The target was NADPH-dependent 7-cyano-7-deazaguanine reductase from an Actinomycetes bacterium.

Target sequence: MLETLENRFQGRDYLVELGAPEFTSICPLTDAPDFGELTIRYVPGEKLFELKSLRDYLTSFRERKILQEEVVNEVLERLVADGAPRFVEVEGEFAARGGMTTRVVASAGELPDSWISD

Starting nanobody, numbered sequentially rather than by an antibody scheme: QVQLVESGGGSVQAGGSLRLSCAASGSIFSLKFMGWFRQAPGKEREGVAALLVVSGQGYYANSVKGRFTVSLDNAKNTVYLQMNSLKPEDTALYYCAAESRFPTDLRPSENWDYWGQGTQVTVSA

Predicted complex (target, then binder):
């Protein structure tokens, strides 16, 4: 369960971007490590994610056998459940294996309407 | 590097419909937003509609809500602008644009990363 802090600026629409450049997990098909970079972008509701808790959560994947697509979606669901952000996107960019790189992107919620209007 | 090519512009009578297309090519997997801007003679360029690529969520200027729909065909890497119930005030040069970054203040950036050359839409009374 991710720890959270109070968002003291709820009347303002703003974006938080968090990078995890040293993400790693285990490929369930080969038992070899997967390496990648996760980027989390969110528009807070009532809560902010506490960074040490989030770092520990992402580090917990180090020994997990999990597909890269499942990583991104599982992290997304955890952020939604624990932080209730108005919008969140998780992007994973994973190192090449067999000459192929993988990029997985998933999101939940909606960006505020103030984005385009005027 | 991303290239954007618009098509589908033309002339139509008021109340008519047009569908604009914008085919994207190049390093398109990094794009976060795609959208449409327009510029009428003597006016500043304005945002018309935008789409968040990951979700397909569309955003619309108040002047076009309910009349215009933005959509994306991921298989063709093409964004569309369906324009219904056209008015003479919709006459403008329409530009496709794309952006690879999220705006930090969540307001539209006037300087998106990539732009097409524009397609003319003319609506006669």
């Amino acid at each position: 369960m991710l720890e959270t802090l109070e968002n003291r600026f709820q009347g303002r629409d703003y974006l938080v971007e968090l990078g995890a450049p040293e993400f790693t997990s285990i490929c369930p098909l080969t038992d070899a490590p997967d390496f990648g970079e996760l980027t989390i972008r969110y528009v807070p509701g009532e809560k902010l994610f506490e960074l040490k808790s989030l770092r520990d959560y992402l580090t917990s994947f180090r020994e997990r056998k999990i597909l890269q697509e499942e990583v991104v979606n599982e992290v997304l669901e955890r952020l939604v459940a624990d932080g209730a952000p108005r919008f969140v996107e998780v992007e994973g960019e994973f190192a090449a294996r067999g000459g192929m790189t993988t990029r997985v992107v998933a999101s939940a919620g909606e960006l505020p309407d103030s984005w385009i209007s005027d | 590097q991303v290239q954007l090519v618009e098509s589908g512009g033309g002339s139509v009578q008021a109340g008519g419909s047009l569908r604009l297309s914008c085919a994207a090519s190049g390093s398109i997997f990094s794009l976060k937003f795609m959208g449409w801007f327009r510029q009428a003679p003597g006016k500043e360029r304005e945002g018309v509609a935008a789409l968040l690529v990951v979700s397909g969520q569309g955003y619309y200027a108040n002047s076009v809500k309910g009349r215009f729909t933005v959509s994306l065909d991921n298989a063709k890497n093409t964004v569309y602008l369906q324009m219904n119930s056209l008015k003479p005030e919709d006459t403008a040069l329409y530009y496709c644009a794309a952006e690879s970054r999220f705006p930090t203040d969540l307001r539209p950036s006037e300087n998106w990363d990539y732009w097409g050359q524009g397609t003319q839409v003319t609506v006669s009374a």

Everything said here about structures and binding comes from computed predictions, not from measurements.

The first round made the swaps Q57N in the binder's CDR2 and P103I in its CDR3. Q57 had rested against target E110, and P103 against target W115. The pair was predicted to be strongly deleterious, and the starting design remained the incumbent. The variant could not be placed reliably on the target, so the cost of the shorter amide could not be separated from that of losing proline's constraint on the loop.

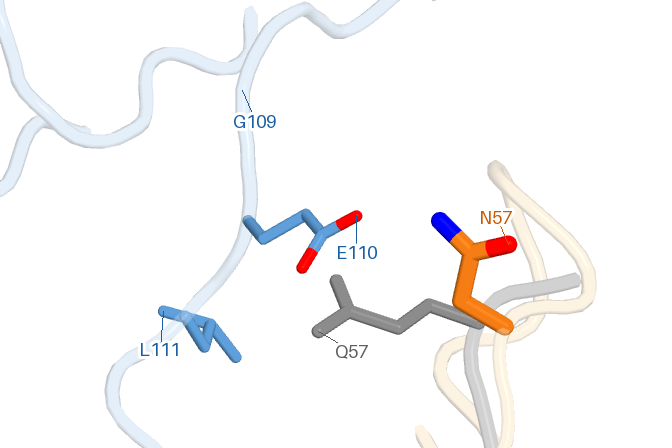
Q57N near target G109, E110 and L111, with the variant overlaid on the earlier pose, the old side chain gray, the new one orange and target residues blue. Dashes in these pictures mark polar contacts in a single prediction; the text counts only contacts that most of the models share.

The second round combined F102N and P103L in CDR3. F102 had lain against target L15, R41, F87 and E89, next to the proline's contact with W115. This variant ranked far lower, and no trustworthy pose emerged. A small polar amide would plausibly be a poor substitute for a ring that covered so much of the target's strand surface, although the proline was lost at the same time.

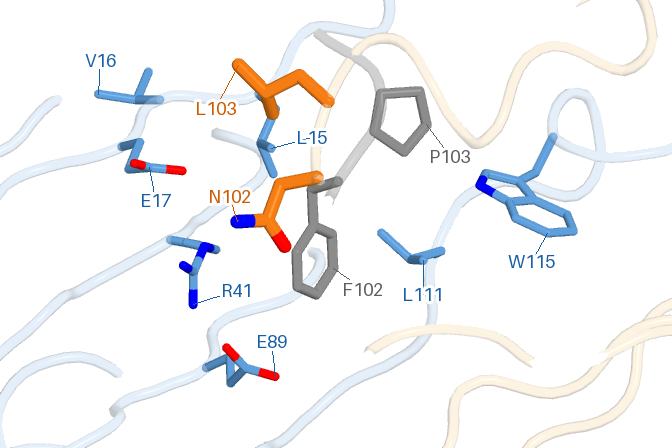
F102N and P103L overlaid on the earlier pose, near target L15, R41, E89, L111 and W115.

Next came S55D in CDR2, with D105N and E110S in CDR3. S55 had grazed target S107 and D105 had grazed target D13, while the binder's E110 had no lasting contact. The result was a predicted gain, and this design became the incumbent. D55 lightly touched target S107 and G109, and N105 stayed near D13. Binder L106 gained packing on W115, while Y59 lost it on I116 and P108 on W115. Removing acidic groups from CDR3 may have eased repulsion from an acid-rich target, but no swap could be credited individually.

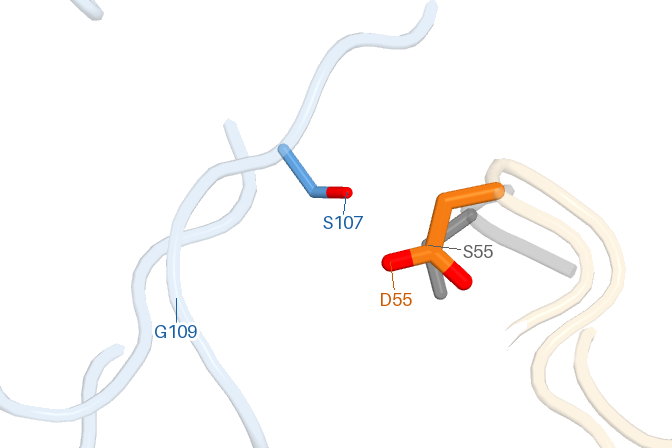
S55D beside target S107 and G109.

Round four introduced S30R in CDR1, with S100E and P103I in CDR3. S30 had only brushed target R103, S100 had no persistent partner, and P103 sat on W115. A much weaker binder was expected. R30 formed a salt bridge with target E93, but neither E100 nor I103 held a contact. Binder F33, A50 and Y59 all lost their packing on W115, which now met F102 and T104. A new ion pair apparently could not make up for disturbing the tryptophan's surroundings.

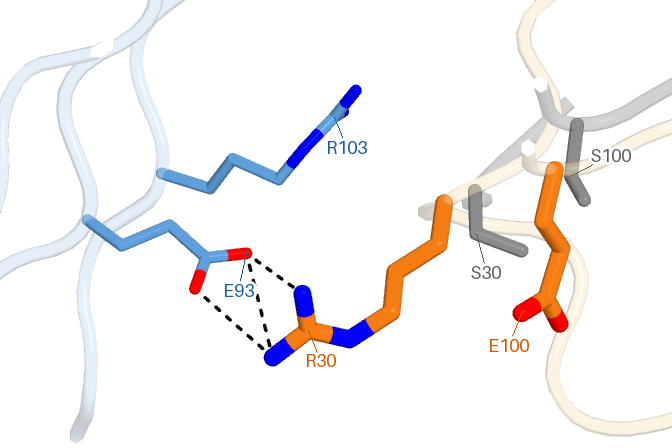
S30R and S100E, with target E93 and R103.

In round five, L31F in CDR1 joined Q57N and P103I. L31 had made no regular contact, whereas Q57 and P103 lay against target E110 and W115. The predicted loss was large. F31 found no partner, and N57 and I103 only skimmed the target. The pose shifted, bringing binder T104 onto W115 and taking L106 away from target D13, Y14 and L15. This suggested that CDR3 no longer settled as before.

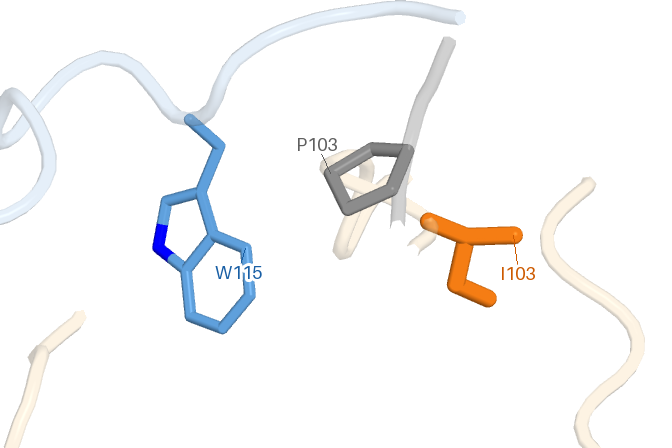
P103I beside target W115.

The sixth round put S30R together with Q57N and P103I, altering a faint contact with target R103 and the packing on E110 and W115. It ranked far below the incumbent. R30 again paired with target E93, though it also pressed against the like-charged R103. N57 and I103 kept only marginal contacts, and binder F33, A50 and Y59 left W115, as in round four. The recurrence pointed toward P103I, which could have changed the loop's shape by exchanging a rigid ring for a branched side chain.

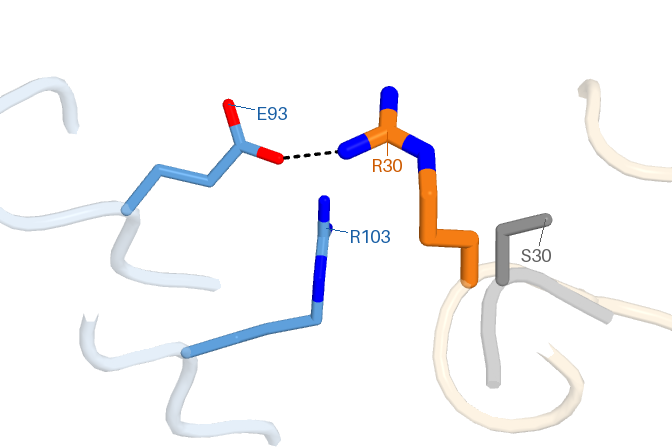
S30R with target E93 and R103.

Round seven paired F29S in CDR1 with P103I. F29 had made a backbone hydrogen bond with target R103, and the proline had packed on W115. The combination was predicted to be highly deleterious and gave no dependable pose. Because every variant lacking the proline had fared badly, the result said little about serine at position 29.

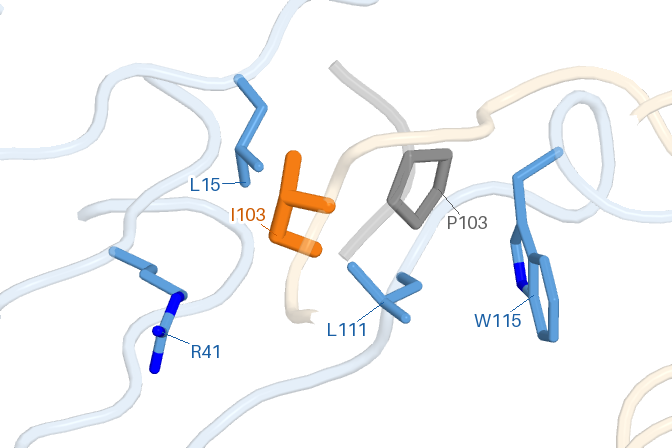
P103I overlaid on the earlier pose, among target L15, R41, L111 and W115.

Round eight placed asparagine at three positions through L52N in CDR2 and T104N and L106N in CDR3. L52 had covered target F87, and T104 had brushed L15. L106 had packed against target D13, Y14, L15, V43, P112 and W115, with a backbone hydrogen bond to S114. A large predicted loss followed, and the complex could not be modelled with confidence. Polar amides probably suited these largely nonpolar patches poorly, since burying an amide costs hydrogen bonds to water.

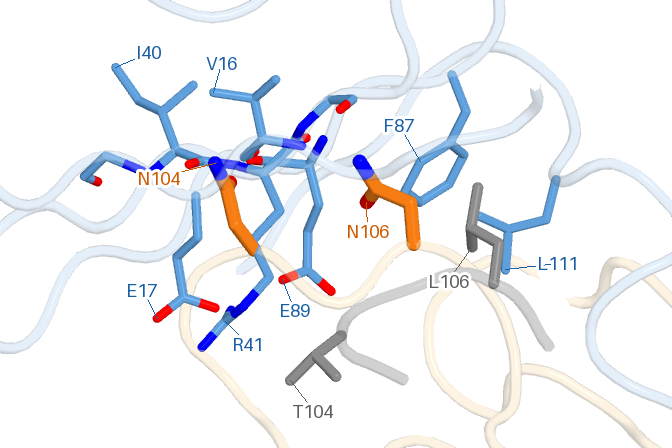
L106N and T104N overlaid on the earlier pose, near target residues including V16, E17, L18, R41 and F87.

The ninth round tested K32R in CDR1 and L106I in CDR3. K32 had formed salt bridges with target E89 and E91, close to the positive R41 and R103, while L106 held its broad patch between L15 and W115. Conservative as both swaps were, the variant was expected to bind much more weakly. R32 preserved the lysine's charge contacts, but I106 kept only W115, and binder P108 lost target S117. The likelier cause was isoleucine, which branches nearer the backbone and may not have reached where leucine did.

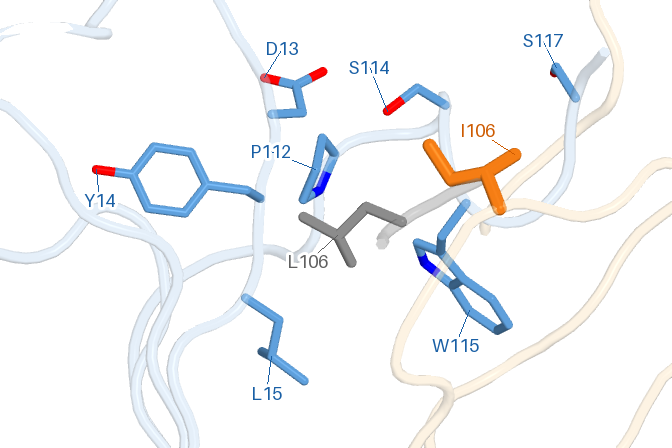
L106I with target D13, Y14, L15, P112, S114, W115 and S117.

Round ten changed CDR2 with V54I and Y59R. V54 had packed on target V105, and Y59 had hydrogen-bonded to the backbone of target L111 while lying against L111 and W115. The design ranked far lower. Locally it looked well connected: I54 reached A106 too, and R59 kept the tyrosine's contacts while adding I116 and a salt bridge to D113. In CDR3, however, F102 lost target L111, L106 lost its bond to S114, and P108 lost S117. The longer side chains may have gained their contacts at that loop's expense.

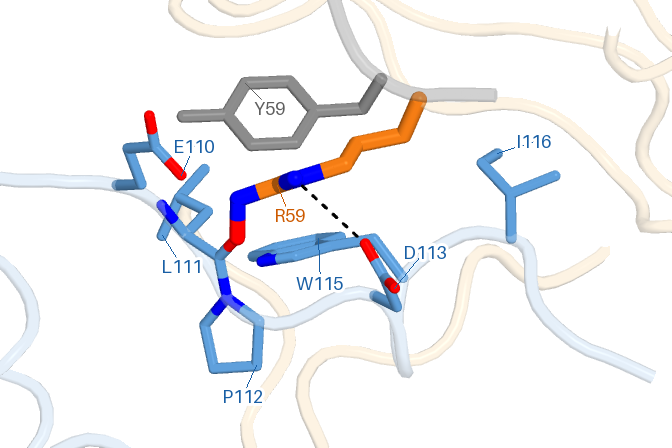
Y59R beside the target stretch from E110 to I116.

In round eleven, P103I was accompanied by W112F, changing two CDR3 residues that had both packed on target W115. The predicted effect was severely deleterious, with no reliable pose to inspect. A smaller ring and a less constrained loop might both have weakened the seat for W115, but their contributions could not be told apart.

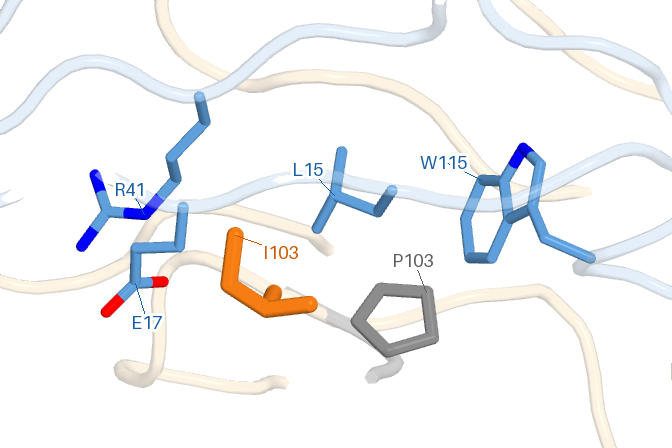
P103I overlaid on the earlier pose, near target L15, E17, R41 and W115.

Round twelve brought in K32D and Y59E. The lysine had paired with target E89 and E91, and the tyrosine had bonded to the L111 backbone and packed on L111 and W115. A far weaker binder was predicted, and its position on the target was uncertain. In the incumbent's pose, D32 would face glutamates and E59 would lie near target D113 without an aromatic face, so repulsion and lost packing were both plausible causes.

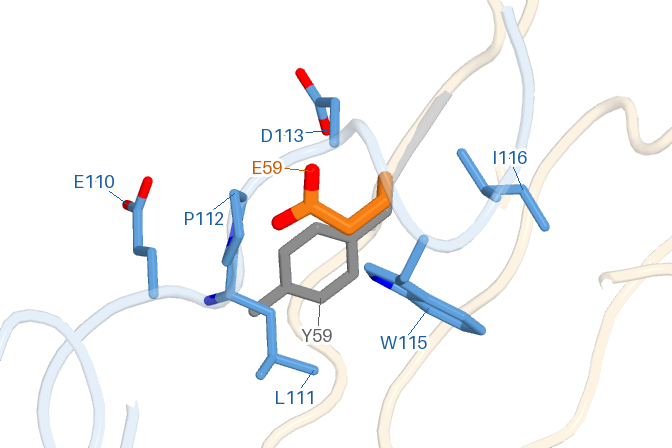
Y59E overlaid on the earlier pose, beside target E110 through I116.

The thirteenth round made S30E in CDR1 and R107V in CDR3. S30 had been in light contact with target R103, and R107 with S114 and W115. The variant fell far below the incumbent in rank. E30 formed no salt bridge with R103, and V107 merely grazed W115. Binder L106 lost its backbone bond to S114, although Y59 regained I116 and P108 regained W115. These modest changes did not clearly explain the size of the loss, though both swaps made the binder more negative toward an acidic target.

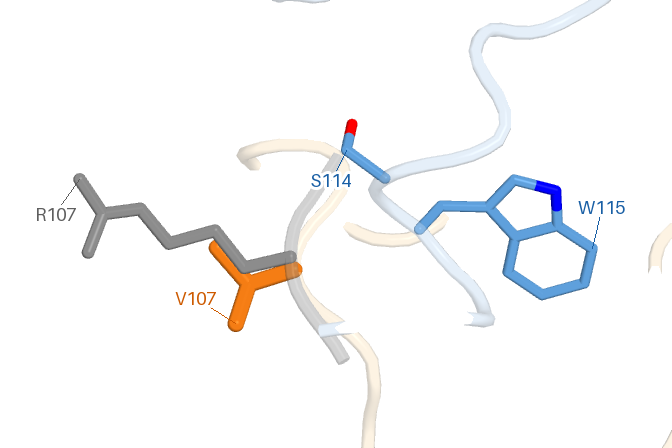
R107V with target S114 and W115.

Round fourteen combined F29W, D55S and T104D, one in each CDR. F29 had supplied the backbone bond to target R103, D55 had lightly met S107 and G109, and T104 had brushed L15. The outcome was a predicted loss. W29 packed on R103 without the hydrogen bond, S55 grazed only S107, and D104 lost touch with the target. Packing on W115 passed from binder L106 to P108. A carboxylate may have been unwelcome beside the nonpolar L15, but the other swaps could equally have contributed.

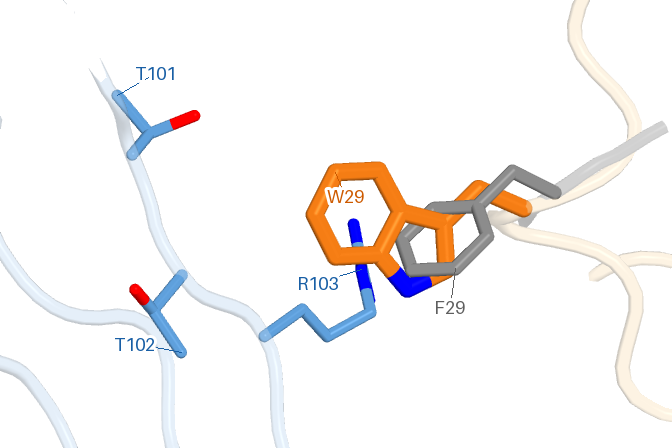
F29W near target T101, T102 and R103.

Round fifteen introduced two serines, F29S in CDR1 and P108S in CDR3. F29 had held its backbone bond to target R103, and P108 had packed on I116 and S117. The pair was predicted to be beneficial and was carried forward into a new incumbent. S29 only grazed R103, and S108 made no lasting contact. Elsewhere, binder L52 gained target L111, and Q57 traded packing on E110 for a hydrogen bond to the G109 backbone. F102 gained W115 as F33 and A50 released it. The benefit therefore seemed indirect, perhaps because smaller or more flexible residues let the loops resettle, and it could not be assigned to either swap.

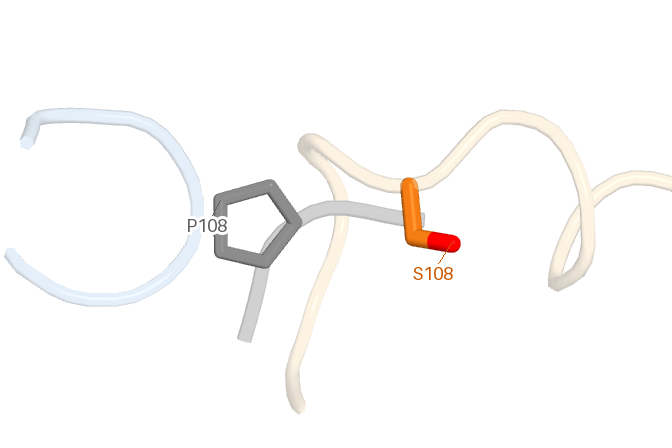
P108S, with the old binder overlaid on the new pose and no target residue close enough to be drawn.

Round sixteen applied S29F, D55S and N105S to that design. All three old residues had only light contacts: S29 with target R103, D55 with S107 and G109, and N105 with W115. The variant ranked far lower. The replacements also touched the target only lightly, but Q57 lost its bond to G109 and returned to E110. F102 left L111 and W115 and gained E89, while P103 gained a backbone bond with W115. Partly undoing the previous rearrangement may have been the cost, which would mean that peripheral residues mattered through their influence on neighbors.

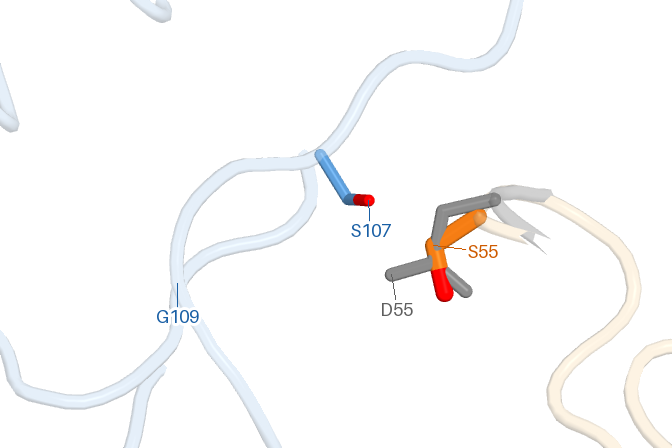
D55S beside target S107 and G109.

Round seventeen tried Y59W in CDR2 and L106Y in CDR3. Y59 had packed on target L111 and bonded to its backbone, and L106 had packed on W115 with a hydrogen bond between their backbones. The swaps brought a large predicted loss. W59 retained the L111 contacts, reached D113 and I116, and hydrogen-bonded to D113. Y106 lay against W115 and I116 but lacked the backbone bond. Binder T104 lost L15 and W115, and V54 lost A106. The bulkier rings probably displaced well-fitted neighbors while making contacts of their own.

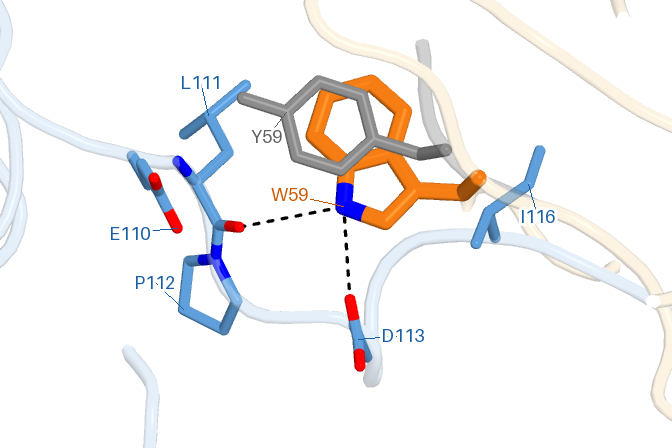
Y59W with target E110, L111, P112, D113 and I116.

The best design overall was the one from round fifteen, carrying F29S, S55D, D105N, P108S and E110S. It ranked far higher than the starting nanobody, and its interface was predicted with confidence.

Final sequence: QVQLVESGGGSVQAGGSLRLSCAASGSISSLKFMGWFRQAPGKEREGVAALLVVDGQGYYANSVKGRFTVSLDNAKNTVYLQMNSLKPEDTALYYCAAESRFPTNLRSSSNWDYWGQGTQVTVSA

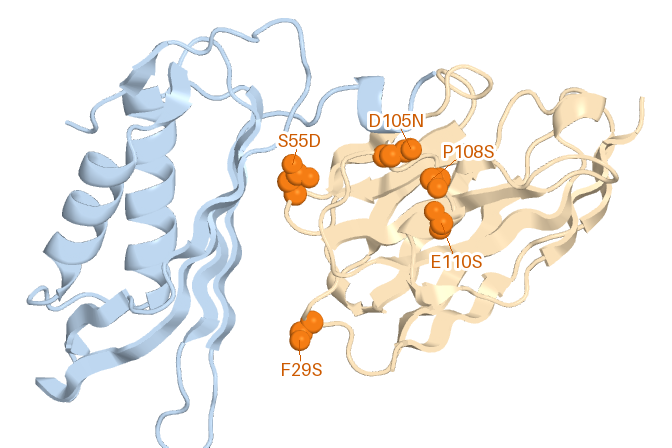
The final complex, with the target pale blue, the binder pale orange and the side chains that differ from the start shown as orange spheres.

For this target, the predictions favored a binder that covered the exposed strands and gripped the segment from L111 to S117. On the strands, that meant a positive side chain, lysine at binder position 32, facing target E89 and E91, and compact hydrophobic residues, L52 and V54, over target F87 and V105 to S107. The aromatic binder F102 spanned target L15, R41, F87, L111 and W115. Binder F33 and Y59 also packed on L111, while Y59 and Q57 supplied hydrogen bonds to the target backbone at L111 and G109. Binder T104 and L106 lay against W115, and the long, polar R107 bonded to the backbone of S114 and S117. From the framework, Y60 added a backbone bond with S117 and K65 a salt bridge with D113.

The predictions also favored keeping proline at binder position 103 and leucine at 106, since every variant that replaced either ranked far lower, though always alongside other swaps. The gains came with small polar residues at the margins: serine at 29, 108 and 110, aspartate at 55 and asparagine at 105. Designs were disfavored when they put amides in place of the hydrophobic anchors, acids at 32 and 59, or larger side chains at 59 and 106. Extra salt bridges brought no predicted gain in variants that also unsettled the contacts around target L111 and W115.